Designing a nanobody against Protein C10

A methionine on one helix of Protein C10, from Coccoidea, offers its flexible, oily side chain to both the framework and the loops of our starting nanobody. Around it lie more hydrophobic residues, a glutamine and an arginine.

Target sequence: MESNHLQTPEYQVSVILLQILEKLKEEPAASKLKSAKVLAGNDSMRIMQYVLPIVMQVQMEVLKINGYEDTRESLMKFTQLVKDLEERDTAIKNLHDVLKSHYLPHVTVYHDKGSSLTLYD

Starting nanobody: EVQLVESGGGLVQPGGSLRLSCAASGRSIFDLVVGWFRQAPGQEREFVALIIGILFITDYSDSAKGRFTISRDNAKNTVYLQMNSLKPEDTGVYFCAAGDIDDPDTRYWGQGTQVTVSS

This is the structural model for those sequences.
């Protein structure tokens, strides 16, 4: 069965998450993230304060490209949608876990062969 | 400026439960990183849990995972720490801390609430 003419919320969310993850690998975000993680050290609260603003900015920029408003409210609504869908969609869950791994040290991230790793310790 | 007031501490037997509250004023907790830390006598203050409401983020220390749950109520501008299966090792003063997501050099502290777990 083909559904090229159908765009599901799962597909749209997956595309946006992939765009976010790719943009986080690009400059200037990649260098900012590297520096922020060094400055934050081991303090979980500092990790959030140094790293998360960079990730949020990238998320809002990608949302704008995809027709959403470039606001924290829009980001919150998008994040709620991701959380609702990930309960039923393993691919979205995995993409969201990779995103969270930038600022959450104990997020389990699955790779191509189903392996997992802890990014903290 | 943010002011934080903790409450809900007390004396409880091992295996018991307590719910701590951190009421914030001056600013909305929506844009804040809010966390719980604890300090036992003679020990440094240690991380317990944090919550970031805007992105539905929670994180826990190894000792808190599976027993403690952090949550928030935006209407009351309050963060909670539900502590279940309490152990004597959980004894200490529990502090609420808040910081700006946008300013990593800011951190506000409450005065703390005593939690005592003893048989």
């Amino acid at each position: 069965m083909e559904s090229n003419h159908l765009q599901t919320p799962e597909y749209q969310v997956s595309v946006i998450l992939l765009q976010i993850l790719e943009k986080l690998k690009e400059e200037p975000a990649a260098s900012k993230l590297k520096s922020a993680k060094v400055l934050a050290g081991n303090d979980s609260m500092r990790i959030m304060q140094y790293v998360l603003p960079i990730v949020m900015q990238v998320q809002m920029e990608v949302l704008k490209i995809n027709g959403y408003e470039d606001t924290r409210e829009s980001l919150m609504k998008f994040t709620q949608l991701v959380k609702d869908l990930e309960e039923r969609d393993t691919a979205i869950k995995n993409l969201h876990d990779v995103l969270k791994s930038h600022y959450l040290p104990h997020v389990t991230v699955y790779h191509d062969k189903g392996s997992s790793l802890t990014l903290y310790d | 400026e943010v002011q934080l007031v903790e409450s809900g501490g007390g004396l409880v037997q091992p295996g018991g439960s307590l719910r701590l509250s951190c009421a914030a004023s001056g600013r909305s907790i929506f844009d804040l990183v809010v966390g719980w830390f604890r300090q036992a006598p003679g020990q440094e203050r240690e991380f317990v849990a944090l919550i970031i409401g805007i992105l539905f983020i929670t994180d826990y220390s190894d000792s808190a995972k599976g027993r403690f749950t952090i949550s928030r109520d935006n209407a009351k501008n309050t963060v909670y720490l539900q502590m279940n299966s309490l152990k004597p090792e959980d004894t200490g003063v529990y502090f609420c801390a808040a910081g700006d997501i946008d300013d990593p050099d800011t951190r506000y502290w409450g005065q703390g609430t005593q939690v005592t777990v003893s048989s």

Positions are numbered sequentially along each chain, not by an antibody scheme. Every structure and outcome here is a computed prediction, and none is a laboratory measurement. Each round mutates the reference, meaning the best binder so far. When mutations arrive together, their separate effects remain unknown.

Round 1. The mutation is I to V at position 54 in CDR2, where isoleucine lies against target R72. The variant should bind about as avidly as the reference, which stays. Valine meets target M56 instead, so the shorter side chain probably just trades one contact for another.

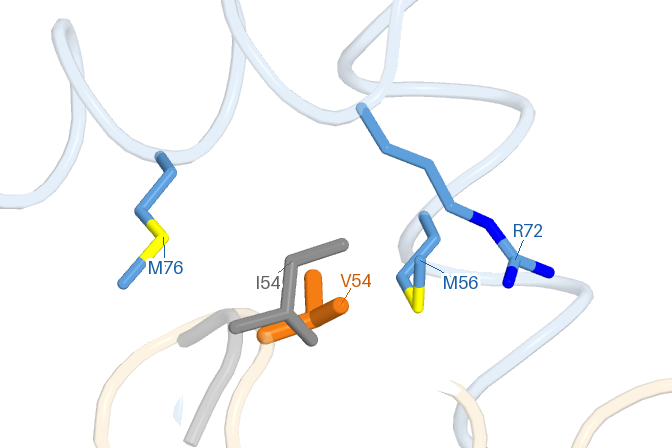
I to V at position 54 near target M56, R72 and M76, with the old side chain gray, the new one orange and target residues blue. Only one of the repeated predictions is pictured each time, with dashes for its possible hydrogen bonds; a bond that most other predictions lack is treated as absent in the text.

Round 2. We change V to S at position 33, L to G at 55, A to G at 97 and I to A at 101. Binder V33 and A97 cover target M45, L55 meets target L52, M56 and L75, and I101 makes only glancing contacts. Predicted binding is greatly impaired. Packing at 55 and 97 nearly vanishes and S33 keeps only target M48, suggesting that too much hydrophobic surface is gone.

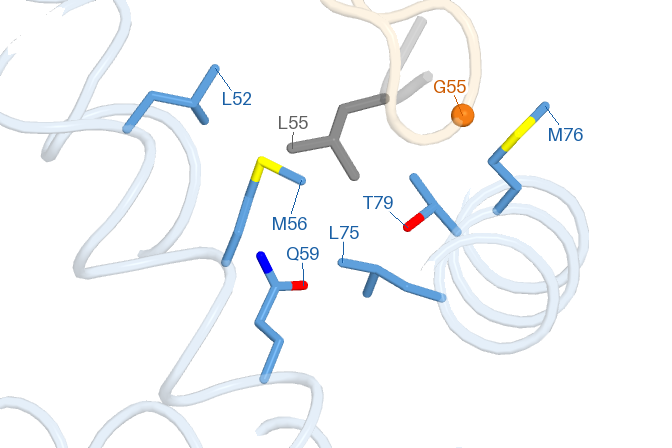
L to G at position 55, with target L52, M56 and L75.

Round 3. CDR3 takes D to L at position 100, I to N at 101, D to I at 102 and T to L at 106. Binder D100 and T106 make backbone hydrogen bonds with target Q49, and D102 pairs with target R72. The modelled hold loosens sharply. No reliable pose emerges, so the lost salt bridge is only a possible cause.

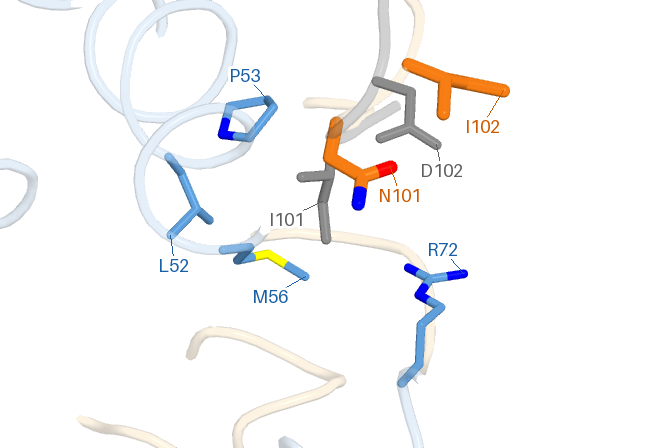
I to N at position 101 and D to I at 102, with target P53, M56 and R72.

Round 4. We try L to F at position 50, L to G at 55, A to D at 97 and R to M at 107. The leucines share target M48 and L52 between them, A97 and R107 touch target M45, and R107 pairs with target D43. Predicted binding falls far below the reference. The complex cannot be placed confidently, though a carboxylate against methionine is plausibly costly.

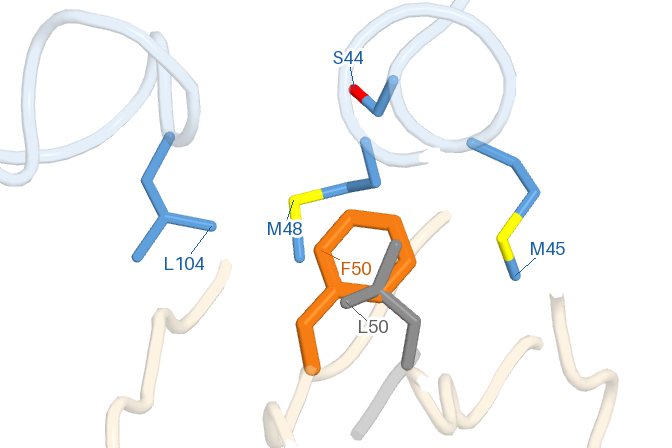
L to F at position 50, with target S44, M45 and M48.

Round 5. The mutations are D to F at position 59, A to Q at 98, G to E at 99 and I to V at 101. Binder D59 rests on target L104, while the others only skim the site. This binder should bind much less avidly. F59 hardly engages, and E99 puts a charge against target M45, which may outweigh V101 reaching target M56.

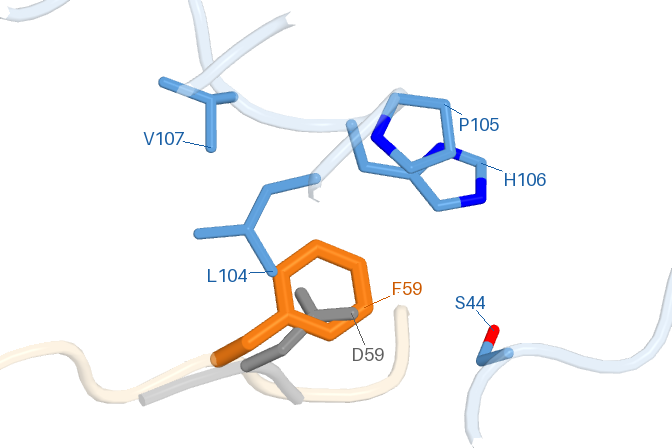
D to F at position 59, with target S44, L104 and H106.

Round 6. We change I to Q at position 54, D to F at 100, I to Y at 101 and D to L at 105. Binder I54 contacts target R72, D100 bonds to target Q49, and the others sit at the fringe. Binding-wise, the prediction is strongly impaired. Q54 hydrogen-bonds to R72 and Y101 reaches target L52, but binder F56 loses packing on target T79, Q80 and K83, perhaps because the loops shift.

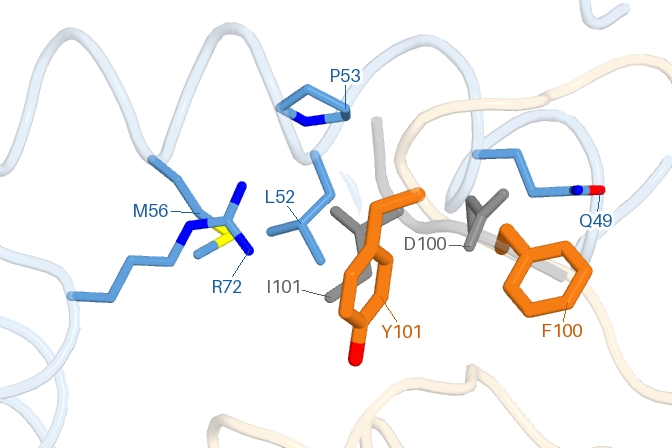
I to Y at position 101 and D to F at 100, with target Q49, L52 and R72.

Round 7. Next come L to I at position 55, G to D at 99, D to H at 103 and P to I at 104. Binder L55 occupies the patch around target L52, while the other three lie by target Q49. The predicted hold loosens. I55 moves toward target T79 and Y103, H103 loses a backbone bond to Q49, and D99 presses on target M45; any of these might contribute.

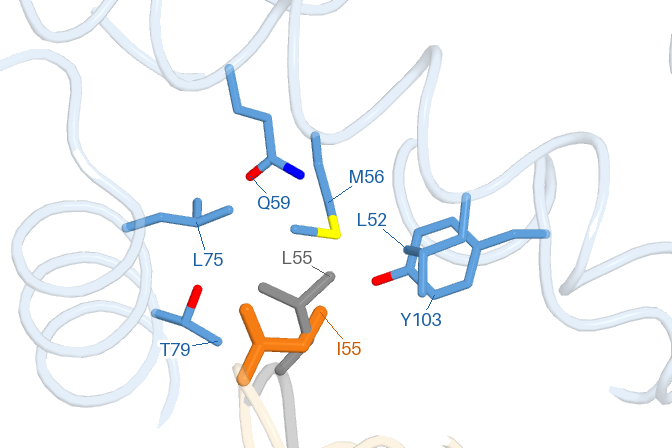
L to I at position 55, with target L52, L75 and T79.

Round 8. We try F to Y at position 30, T to R at 58, A to Q at 97 and D to R at 100. These respectively touch target M76, L104 (faintly), M45 and Q49. Predicted binding is impaired relative to the reference. Y30 keeps its contact, but R100 loses the backbone bond to Q49 and binder L55 leaves target L52 and M56, both plausible costs.

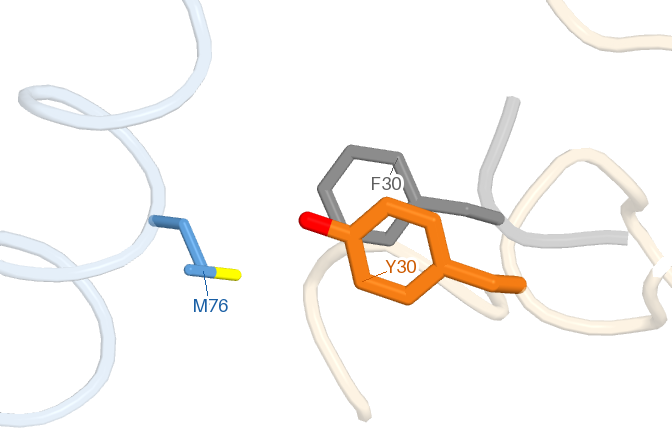
F to Y at position 30, with target M76.

Round 9. The mutations are L to T at position 55, G to D at 99, D to T at 102 and R to K at 107. Binder L55 covers target L52 and M56, G99 grazes target M45, and D102 and R107 pair with target R72 and D43. This variant should bind far less avidly. Both salt bridges disappear and T55 abandons L52 and M56, so charge pairing and packing probably suffer together.

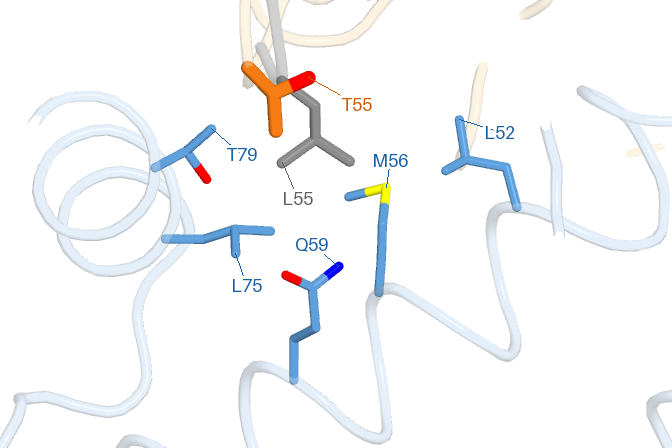
L to T at position 55, with target L52, M56 and L75.

Round 10. CDR3 takes A to V at position 97, G to N at 99, D to N at 100 and D to L at 102. The first two lie by target M45, and the aspartates engage target Q49 and R72. Modelled binding is severely impaired. None of the replacements makes firm contact, suggesting that polar links are lost without compensation.

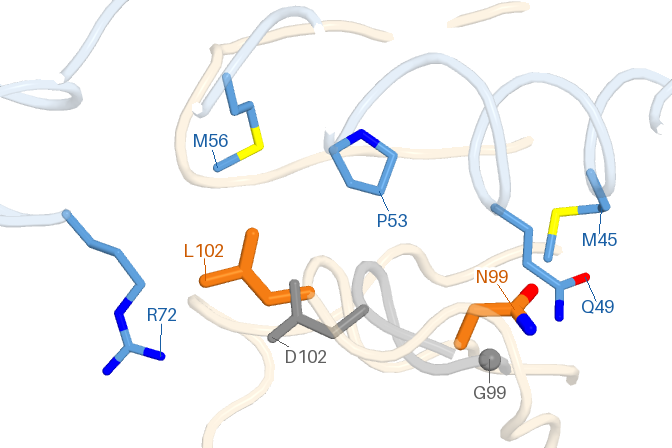
D to L at position 102 and G to N at 99, with target M45, Q49 and R72.

Round 11. The single mutation is I to R at position 52, where isoleucine sits on target M48 and L52. The predicted hold loosens. Arginine keeps L52, gives up M48 and brings its charge near target R72. Repulsion and lost packing are the likely reasons.

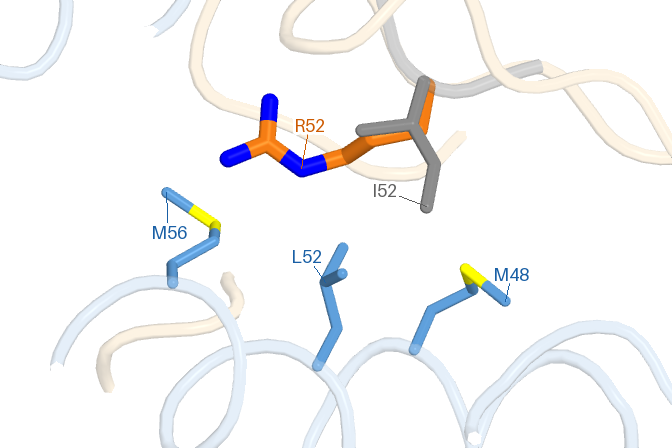
I to R at position 52, with target M48, L52 and M56.

Round 12. We change L to V at position 55, I to P at 57, D to R at 59 and R to L at 107. Binder L55 and I57 share target L52, D59 meets target L104, and R107 pairs with target D43. Expected binding is far poorer than the reference. With no trustworthy pose, contacts cannot explain it, although proline at 57 might distort the backbone.

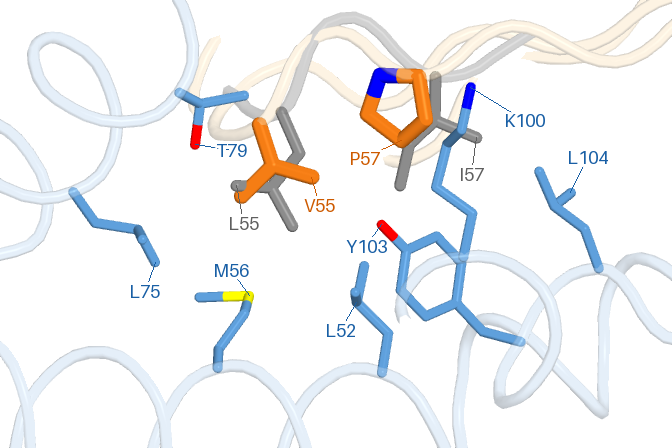
L to V at position 55 and I to P at 57, with target L52, Y103 and L104.

Round 13. The mutation is I to L at position 54, the residue resting on target R72. This binder should bind more avidly, and it becomes the reference. Leucine spans target M56 and R72, whereas isoleucine and valine each engage just one. Branching farther from the backbone probably gives it the reach. Binder T106 also gains a hydrogen bond to target Q49.

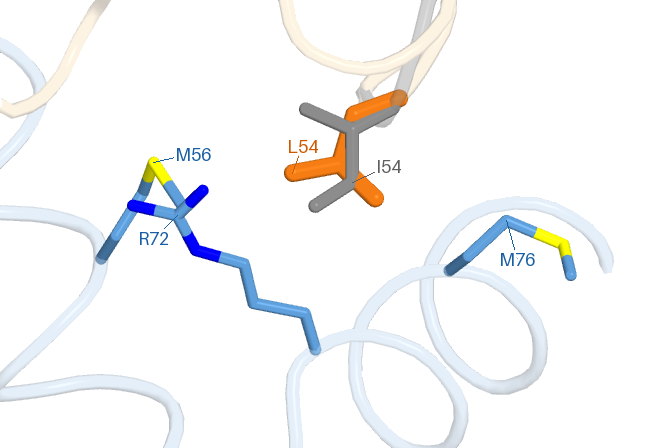
I to L at position 54, with target M56, R72 and M76.

Round 14. We try L to Y at position 50, I to M at 52, I to L at 101 and D to W at 105. Binder L50 and I52 share target M48, I101 touches target P53, and D105 hydrogen-bonds to target Y50. Binding-wise, the prediction is impaired. W105 finds target L39, but M52 leaves M48, and binder D100 and D103 lose backbone bonds to target Q49, possibly outweighing the new packing.

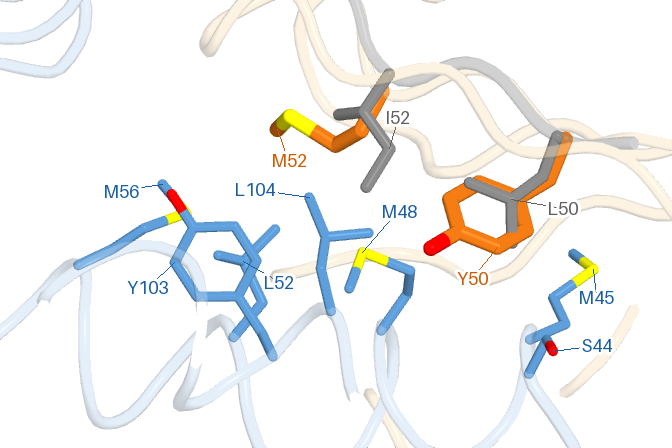
L to Y at position 50 and I to M at 52, with target M45, M48 and L52.

Round 15. The mutations are G to L at position 35, I to V at 57, G to V at 99 and R to I at 107. Both glycines graze target M45, I57 meets target M48, L52 and Y103, and R107 pairs with target D43. The modelled hold tightens, and all four carry forward. L35, V99 and I107 surround M45, while V57 reaches target K100 and L104. Enclosing the methionine may more than repay the lost salt bridge.

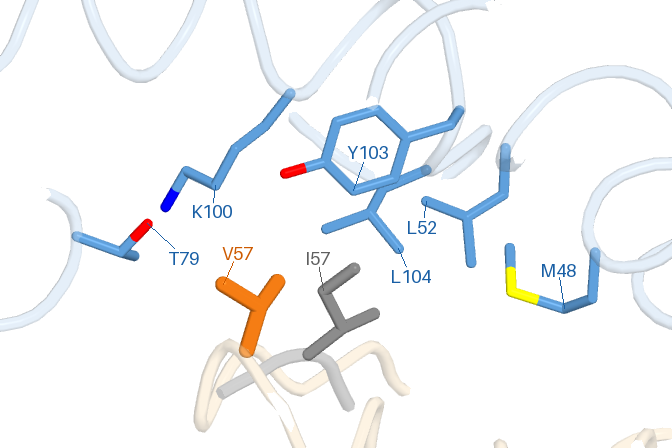
I to V at position 57, with target K100, Y103 and L104.

Round 16. We change L to W at position 50, I to V at 52, F to W at 56 and D to R at 105. Binder L50 and I52 cover target M48, F56 engages target M76 and K83, and D105 skims target Y50. Predicted binding drops far below the reference. Both tryptophans add contacts, yet several links to target H106 vanish, so their bulk may displace the binder.

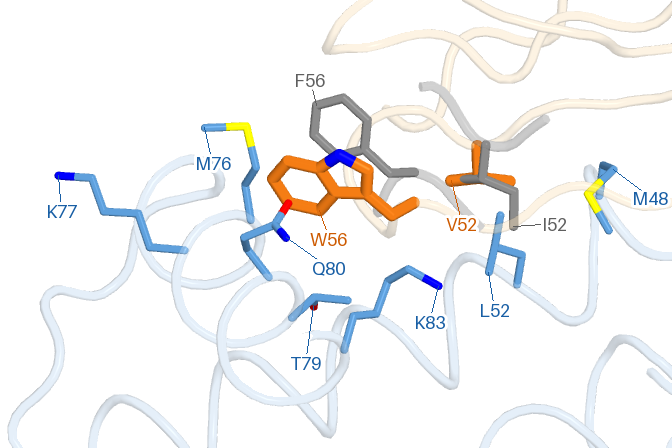
F to W at position 56 and I to V at 52, with target L52, M76, Q80 and K83.

Round 17. CDR2 takes I to L at position 52, G to V at 53, F to P at 56 and T to D at 58. Binder I52 touches target M48, L52 and Y103, F56 engages target M76 and K83, and the others contribute little contact. This binder should bind more avidly, and all four are kept. P56 retains the backbone bond to K83, and binder V57 gains Y103. Contacts explain little here; proline and valine may stiffen the loop in a suitable shape.

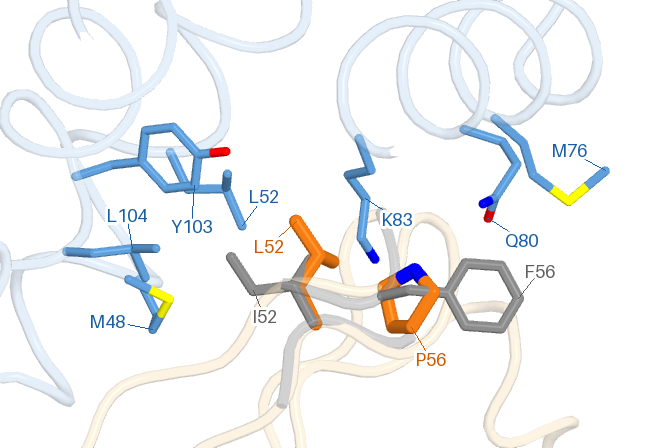
I to L at position 52 and F to P at 56, with target L52, M76 and K83.

Round 18. We try L to I at position 35, L to D at 50, L to F at 54 and D to F at 105. The leucines respectively contact target M45, M48, and R72 with M76, while D105 brushes target Y50. Predicted binding is impaired. F54 trades M76 for target M56 and F105 settles on Y50, but D50 scarcely reaches M48, and a charge there is a plausible liability.

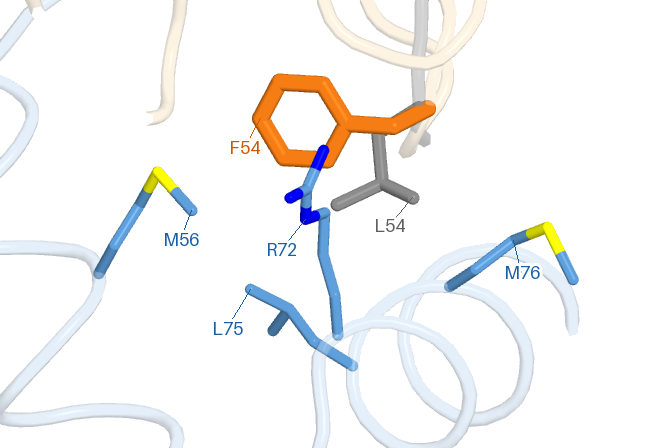
L to F at position 54, with target M56, R72 and M76.

Round 19. The mutations are L to T at position 35, L to D at 52, V to T at 99 and I to V at 101. Binder L35 and V99 flank target M45, L52 meets the target's own L52, and I101 covers target M56 and R72. The expected hold loosens greatly. No dependable pose results, plausibly because three hydrophobic contact residues turn polar.

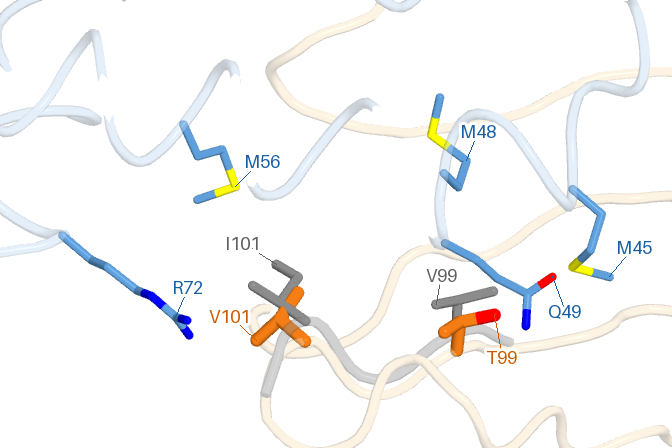
V to T at position 99 and I to V at 101, laid onto the reference pose, with target M45, Q49, M56 and R72.

The best design comes from round 17 and combines the mutations of rounds 13, 15 and 17. It is predicted to bind far better than the start, with a confidently modelled interface.

Final nanobody: EVQLVESGGGLVQPGGSLRLSCAASGRSIFDLVVLWFRQAPGQEREFVALILVLLPVDDYSDSAKGRFTISRDNAKNTVYLQMNSLKPEDTGVYFCAAVDIDDPDTIYWGQGTQVTVSS

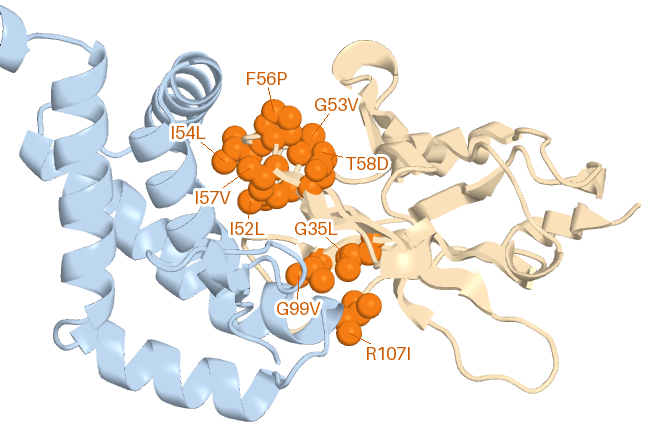
The final complex, with the target pale blue, the binder pale orange and side chains that differ from the start as orange spheres.

The predictions favor a hydrophobic enclosure for target M45, built from binder L35, F37, V99, I107 and W109. They also favor aliphatic side chains at binder positions 50, 52, 54, 55 and 57, covering target M48, L52, M76, L75 and Y103. Leucine at 54 is the only gain isolated by a single mutation.

Polar contacts frame this core. Binder D31 and D102 pair with target R72, D59 and K65 hydrogen-bond to target H106, and P56 and P104 make backbone bonds with target K83 and Q49. The salt bridge to target D43 appears dispensable.

The clearest thing to avoid is arginine at binder position 52, near target R72. On weaker evidence from grouped mutations, the predictions also disfavor polar residues against target M45, aromatic bulk at binder position 50, and replacing binder L55 or D102.